# Nanobody variants against GTP-binding protein Era

The target is GTP-binding protein Era from Pseudomonadota, possibly a single domain of it.

Target sequence: MRLKSEIWVKAYVRRLASAGQQAYVVRHGDDDAGAIYIRINLLDGTSCLFGPAPASLSGAETDRRWVGHFKGEARADMEVDASLEREARTDPDLWIVEVESRNGAHGLEGWLTDA

Starting nanobody, numbered sequentially along the chain: QVQLQESGGGLVQAGGSLRLSCAASGRIFDDDVMGWYRQAPGKEREFVATILDPGSTDYADSVKGRFTISRDNAKNTVYLQMNSLKPEDTAVYYCAAILFGDLGLDIRNEGAPDYWGQGTQVTVSS

The predicted pose of the binder on its target:
Amino acid sequence: MRLKSEIWVKAYVRRLASAGQQAYVVRHGDDDAGAIYIRINLLDGTSCLFGPAPASLSGAETDRRWVGHFKGEARADMEVDASLEREARTDPDLWIVEVESRNGAHGLEGWLTDA
Amino acid sequence: QVQLQESGGGLVQAGGSLRLSCAASGRIFDDDVMGWYRQAPGKEREFVATILDPGSTDYADSVKGRFTISRDNAKNTVYLQMNSLKPEDTAVYYCAAILFGDLGLDIRNEGAPDYWGQGTQVTVSS
Repeated sequence: MRLKSEIWVKAYVRRLASAGQQAYVVRHGDDDAGAIYIRINLLDGTSCLFGPAPASLSGAETDRRWVGHFKGEARADMEVDASLEREARTDPDLWIVEVESRNGAHGLEGWLTDA
Repeated sequence: QVQLQESGGGLVQAGGSLRLSCAASGRIFDDDVMGWYRQAPGKEREFVATILDPGSTDYADSVKGRFTISRDNAKNTVYLQMNSLKPEDTAVYYCAAILFGDLGLDIRNEGAPDYWGQGTQVTVSS
């Protein structure tokens, strides 16, 4: 059983803020089950992008897991922008959360999977 | 570590009310999500309600309008007010927590609750 997307995003953003990290909801998706994309802005013109893992790679049918796009590597902000625009055209219900992080810290380590 | 202790279960007649309490000890932050789940005999544990704050709650369709989740962060306690109880509400009720934790320490966060109480029996007689 998984959390409603709106609640998960709200909790994630609040937790980052409590730890002194700035995070923003750049795009509001579907409250119940919208796919959640997390962009890590490295503040050097590059970003990492995490998107939902395929259901077949999740530990349970109700788990949320993330996988790093671009093999987990940072890419130029323009490339990440284009990738997110493509995702949003295919799935208009997705969320985008942006985390500003010079050192790449993002708080997703417990939710990641190696696709 | 987090420990969750439920109370307030018991036997009640159909149409009656009960209020469950869940006292949390250990590290709980105001930004962690708390919830209630239940398991009837021979069935899988199912979602009942979750809460982050009063404006951020969710309920299973089967309990909407009858059950209300609330939390008191000063007491680290979560409540479930159950009204208009039906025999199909008979189950063991579990308090649960989904911890967002210290981001540098990475507590298990697999989208399912990280911590569970031992449960409290609710029995609704017809």

All structures and effects on binding are computed with a model rather than measured.

## CDR3 and the CDR2 loop

The first candidate combines D102N and L105G in CDR3, where Asp102 forms a salt bridge with target Arg15 and Leu105 has no stable contact. With these substitutions, predicted affinity holds steady, and the starting sequence remains the working design. The binder repositions, Asn102 grazes target Trp111, and Gly105 brushes the target's N-terminus, Thr62 and Asp63. New contacts elsewhere, including packing on target Ile7, may offset the lost salt bridge.

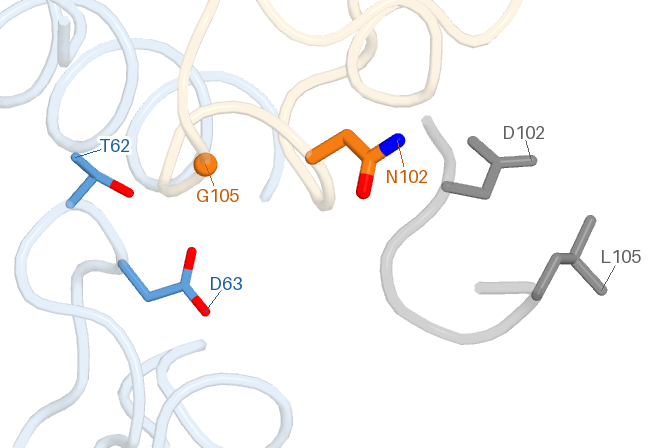
L105G and D102N near target Thr62 and Asp63, with the old binder laid onto the new pose, old side chains in gray, new ones in orange and target residues in blue. Here and below, any dashes link polar atoms that lie close in one sampled model; the description keeps to bonds found in a majority of the models.

G55E replaces a CDR2 glycine that has no lasting contact with the target. According to the structural model, it increases binding, and this candidate becomes the working design. Glu55 also lacks a steady partner, but in the shifted pose binder Asp31 forms a salt bridge with target Arg14, and binder Ile98 meets target Met1. The benefit is probably indirect, perhaps from added negative charge on a loop that faces basic residues.

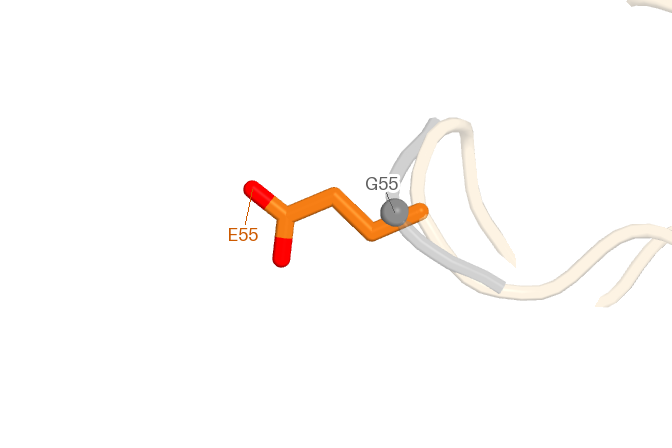
G55E, with no target residue close enough to be drawn.

D106I and R108Q alter CDR3, where Asp106 now has no regular partner and Arg108 lies near the like charge of target Arg15. The binder bearing both is predicted to stick less well than the working design. The pose shifts, and neither new residue engages the target. Removing a repulsion should help, so the contacts do not explain the decline.

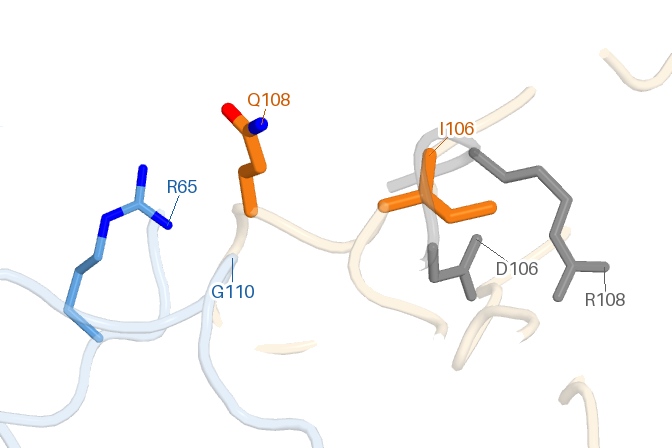
D106I and R108Q with target Arg65 and Gly110, the old binder laid onto the new pose.

The next candidate pairs D58Y with L103S. In CDR2, Asp58 forms a salt bridge with target Arg2 and rests against target Lys4; in CDR3, Leu103 contacts target Leu16, Gln21, Ala105 and His106. Once the binder is modified this way, its predicted affinity falls sharply. The model cannot place it with confidence. Loss of the charge pair, the hydrophobic packing or both could be responsible.

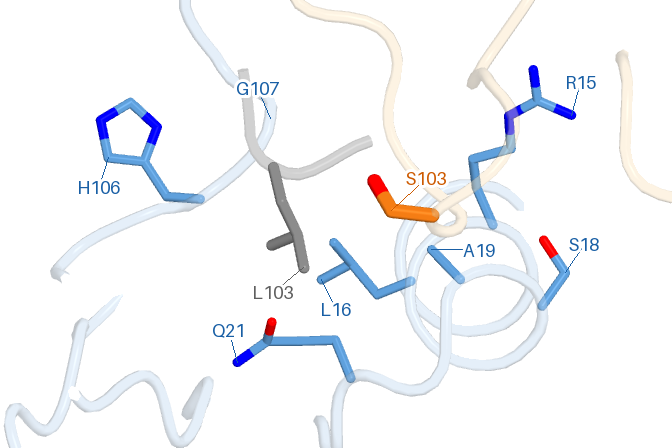
L103S laid onto the earlier pose, with target residues including Leu16, Gln21 and His106.

## The target helix around Ala11

D32N and L52Y change CDR1 Asp32, which forms a salt bridge with target Arg15, and CDR2 Leu52, which lies against Lys10, Ala11 and Arg14 of the target helix. In the model, the pair greatly decreases binding. Asn32 only grazes Arg15, while Tyr52 keeps the leucine's partners and adds target Ile7 as the binder shifts. The lost charge pair may matter, or the larger ring may push the binder out of register.

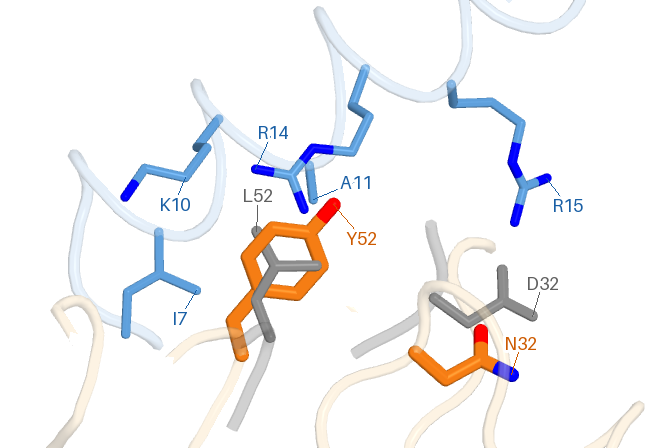
L52Y and D32N with target Ile7, Lys10, Ala11, Arg14 and Arg15.

L52E replaces the same leucine, while D114I replaces a CDR3 aspartate that touches target Met1. This candidate is expected to hold the target far less well than the working design. No reliable pose emerges. Although target Lys10 and Arg14 are positive, their aliphatic stems and Ala11 probably offer a nonpolar surface that suits a carboxylate poorly. D114I may also contribute.

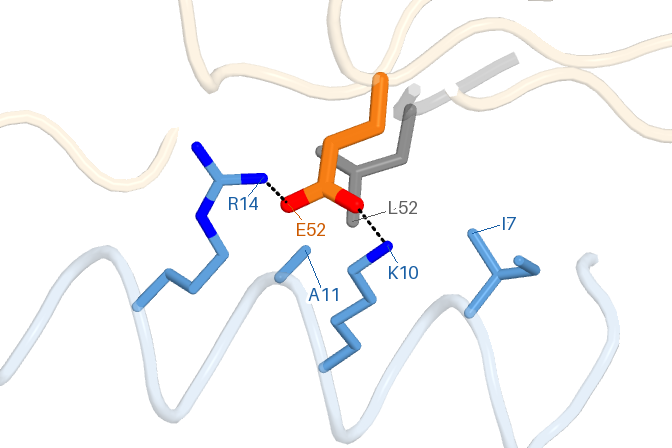
L52E with target Ile7, Lys10, Ala11 and Arg14.

L52N alone exchanges the helix-facing leucine for a polar residue of similar size. With this substitution, computed affinity drops steeply. The binder's placement becomes uncertain, which suggests that position 52 needs hydrophobic character as well as bulk.

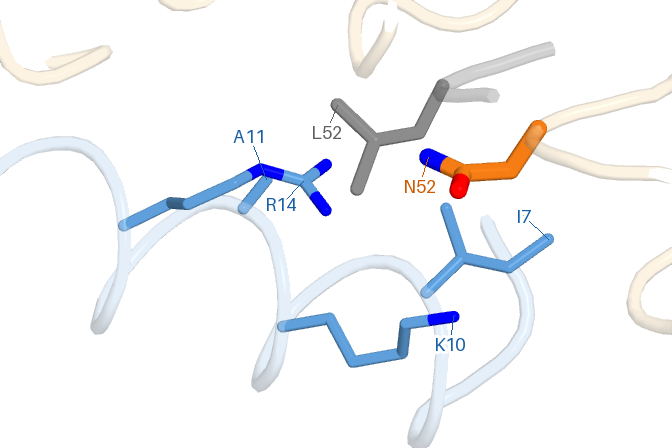
L52N with target Ile7, Lys10, Ala11 and Arg14.

D32S and F100V act on two partners of target Arg15. Binder Asp32 makes the salt bridge, while Phe100 in CDR3 sits among target Trp8, Ala11, Tyr12, Arg15 and Trp111 and hydrogen-bonds to Arg15 through its backbone. The model indicates that binding is essentially unaffected, so the working design stays. Ser32 loses contact, but Val100 retains the hydrogen bond and the packing on Trp8, Ala11 and Tyr12. A smaller hydrophobic residue appears adequate, perhaps helped by new CDR3 contacts in the shifted pose.

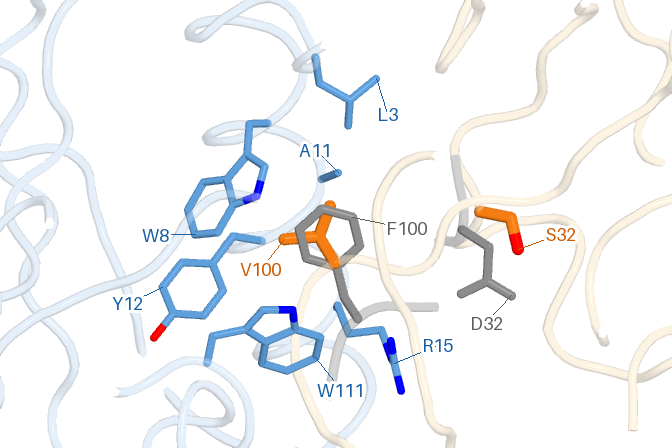
F100V and D32S with target Leu3, Trp8, Ala11, Tyr12, Arg15 and Trp111.

L52I swaps the leucine that contacts target Lys10, Ala11 and Arg14 for its isomer. The resulting binder is predicted to stick far worse than the working design. The model finds no dependable arrangement for the complex. Isoleucine is also hydrophobic but branches closer to the backbone, so shape probably matters here too.

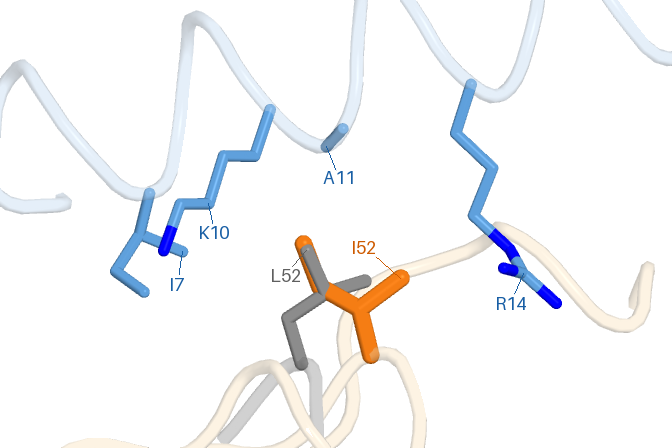
L52I with target Ile7, Lys10, Ala11 and Arg14.

F100R and G104Y replace the CDR3 phenylalanine that touches the target helix and Trp111, and a glycine with no stable contact. Through these substitutions, modelled affinity falls a long way. The pose is unresolved. Arginine would bring positive charge into a largely hydrophobic site beside target Arg15, although tyrosine at 104 could also restrict the loop.

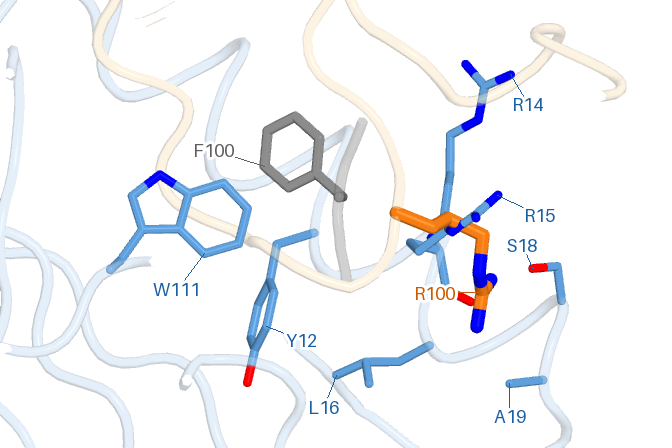
F100R laid onto the earlier pose, with target residues including Tyr12, Arg15 and Trp111.

## The binder loops, target Arg15 and the N-terminus

G101P and D102N modify CDR3 residues that only skim the target, Gly101 at target Arg15 and Gly107, and Asp102 at target Arg15 and Ala19. According to the model, binding stays about the same, and neither substitution is kept. The Pro101 backbone hydrogen-bonds to target Trp111, while Asn102 has no steady partner. Contacts gained and lost as the binder moves seem to balance.

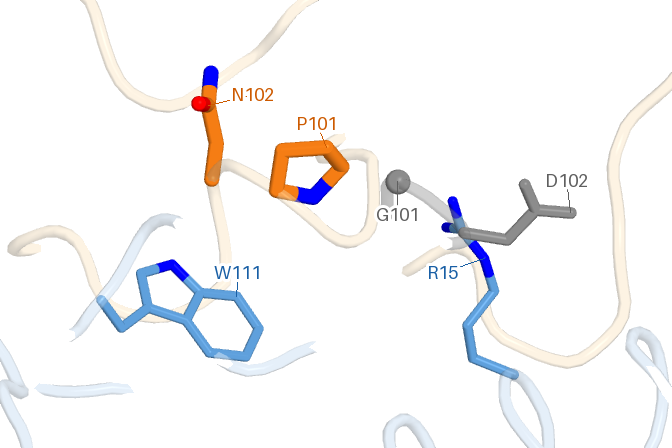
G101P and D102N with target Arg15 and Trp111, the old binder laid onto the new pose.

L105K and R108G replace binder Leu105, which has no lasting contact, and Arg108, which lies close to target Arg15. The binder bearing them is predicted to stick better and becomes the working design. Both new residues lightly touch target Met1, and Lys105 also brushes target Asp63. The pose shifts: binder Asp31 moves its salt bridge from target Arg14 to Arg15, and framework Phe47 meets Met1. Relief of repulsion may help, but the candidate with R108Q also removes that charge and fares worse. Glycine's flexibility or the new lysine may therefore matter.

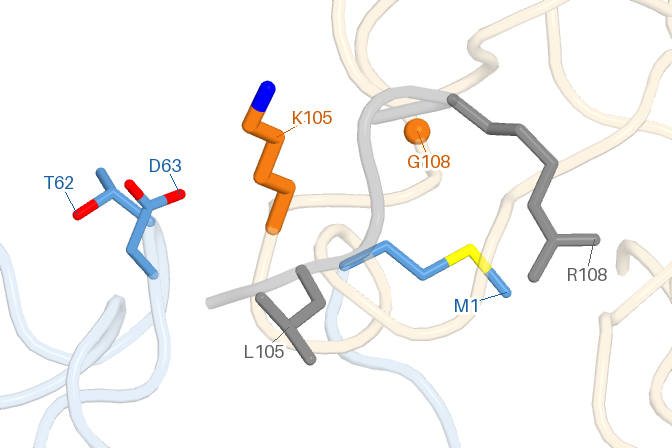
L105K and R108G with target Met1, Thr62 and Asp63, the old binder laid onto the new pose.

F29Q and D102S change CDR1 Phe29, in marginal contact with target Arg15, and CDR3 Asp102, which now has no stable partner. With the pair in place, predicted affinity rises, and both are carried forward. Neither new residue engages the target, and binder Asp32 loses its salt bridge with Arg15, so the contacts leave the gain unexplained.

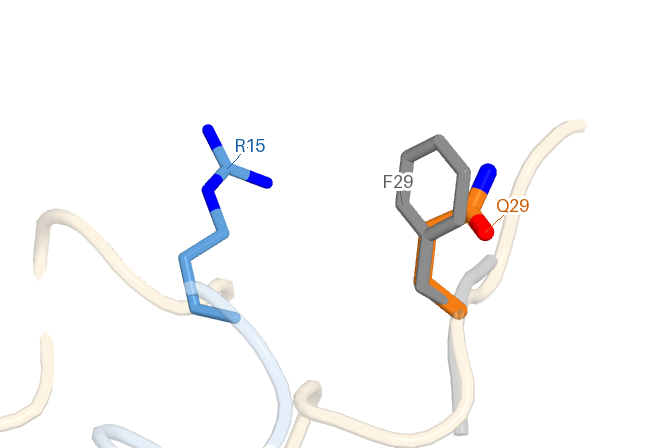
F29Q with target Arg15.

G101D and G104E put acidic side chains into CDR3, where Gly101 grazes target Trp111 and Gly104 shares a backbone hydrogen bond with target Arg64. The model has them decreasing binding severely. Yet Asp101 gains a salt bridge with target Arg15, and Glu104 keeps the backbone bond, packs against Arg64 and Trp111, and hydrogen-bonds to the latter. These contacts do not account for the loss; loop strain or the cost of stripping water from the carboxylates might.

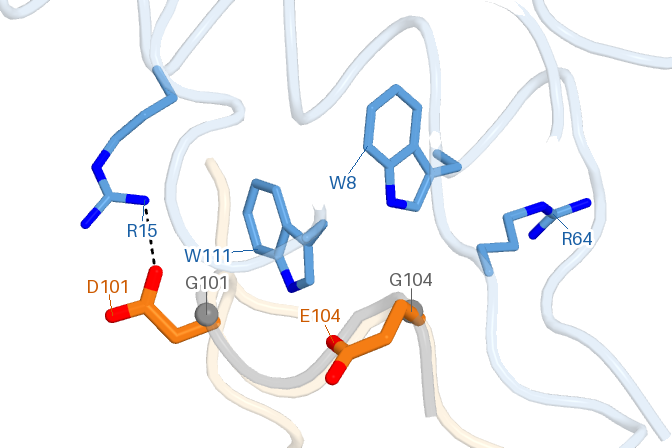
G104E and G101D with target Trp8, Arg15, Arg64 and Trp111.

T50S and I107L are conservative substitutions. Thr50 in CDR2 lightly touches target Leu3 and Ile7, while Ile107 in CDR3 lies along target Met1, Arg2 and Leu3 and forms a backbone hydrogen bond with Met1. This candidate is expected to bind less well than the working design. Leu107 keeps the hydrogen bond but packs only on Leu3, Ser50 no longer reaches Ile7, and binder Ser56 loses its hydrogen bond to target Glu6. A looser fit at either site is a plausible cause.

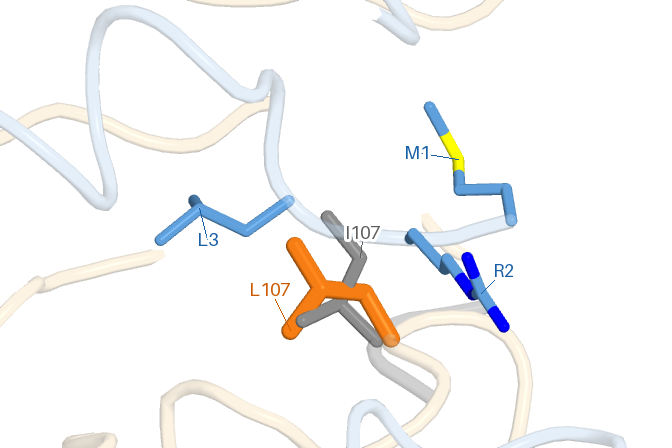
I107L with target Met1, Arg2 and Leu3.

G108F places an aromatic ring where the CDR3 glycine just reaches target Met1. With this single substitution, predicted affinity falls sharply. Phe108 packs against Met1 and binder Lys105 against target Asp63, so lost contact is not the evident cause. The loop probably needs glycine's small size or backbone freedom, consistent with the earlier gain when Arg108 gives way to glycine.

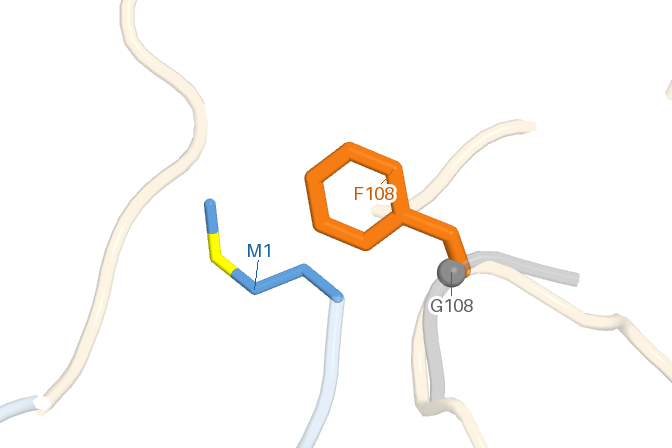
G108F with target Met1.

## The whole interface

The best design overall carries F29Q, G55E, D102S, L105K and R108G. It is predicted to bind far better than the starting nanobody, and its interface is modelled with confidence.

Final sequence: QVQLQESGGGLVQAGGSLRLSCAASGRIQDDDVMGWYRQAPGKEREFVATILDPESTDYADSVKGRFTISRDNAKNTVYLQMNSLKPEDTAVYYCAAILFGSLGKDIGNEGAPDYWGQGTQVTVSS

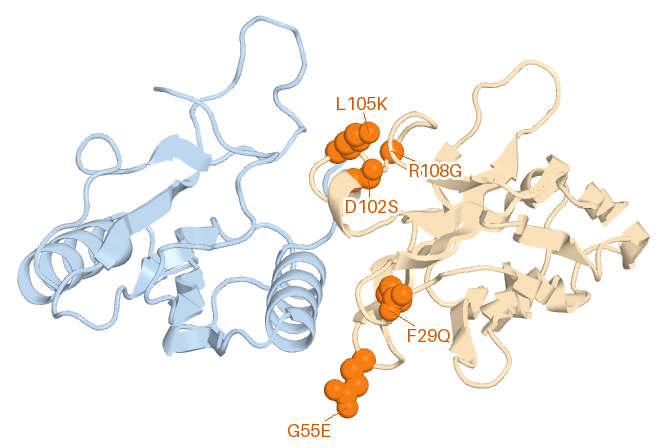
The final complex, with the target in pale blue, the binder in pale orange and side chains that differ from the start as orange spheres.

The predictions favor a binder that meets the target helix with hydrophobic residues flanked by acidic ones. Binder position 52 prefers leucine against target Ile7, Lys10, Ala11 and Arg14. Position 100 suits a hydrophobic side chain near target Ala11 and Tyr12, with valine tolerated alongside D32S. Binder Asp31 pairs with target Arg15, and binder Asp53 with target Lys10 and Arg14, although neither aspartate is varied here.

At the target's N-terminus, the favored design keeps binder Phe47, Asp58, Leu103, Asp106 and Ile107, and binder Gly104 and Asp106 hydrogen-bond to the target loop from Thr62 to Arg64. Support for these residues comes from modelled contacts and paired substitutions only. Single substitutions favor glutamate over glycine at 55 and glycine over phenylalanine at 108, though the favored residues make little or no contact.

The predictions argue against polar or differently shaped residues at 52 and bulk at 108. Less directly, they disfavor positive charge at 100 and acidic residues at 101 and 104 together. Additional contacts alone are a poor guide to predicted affinity for this target.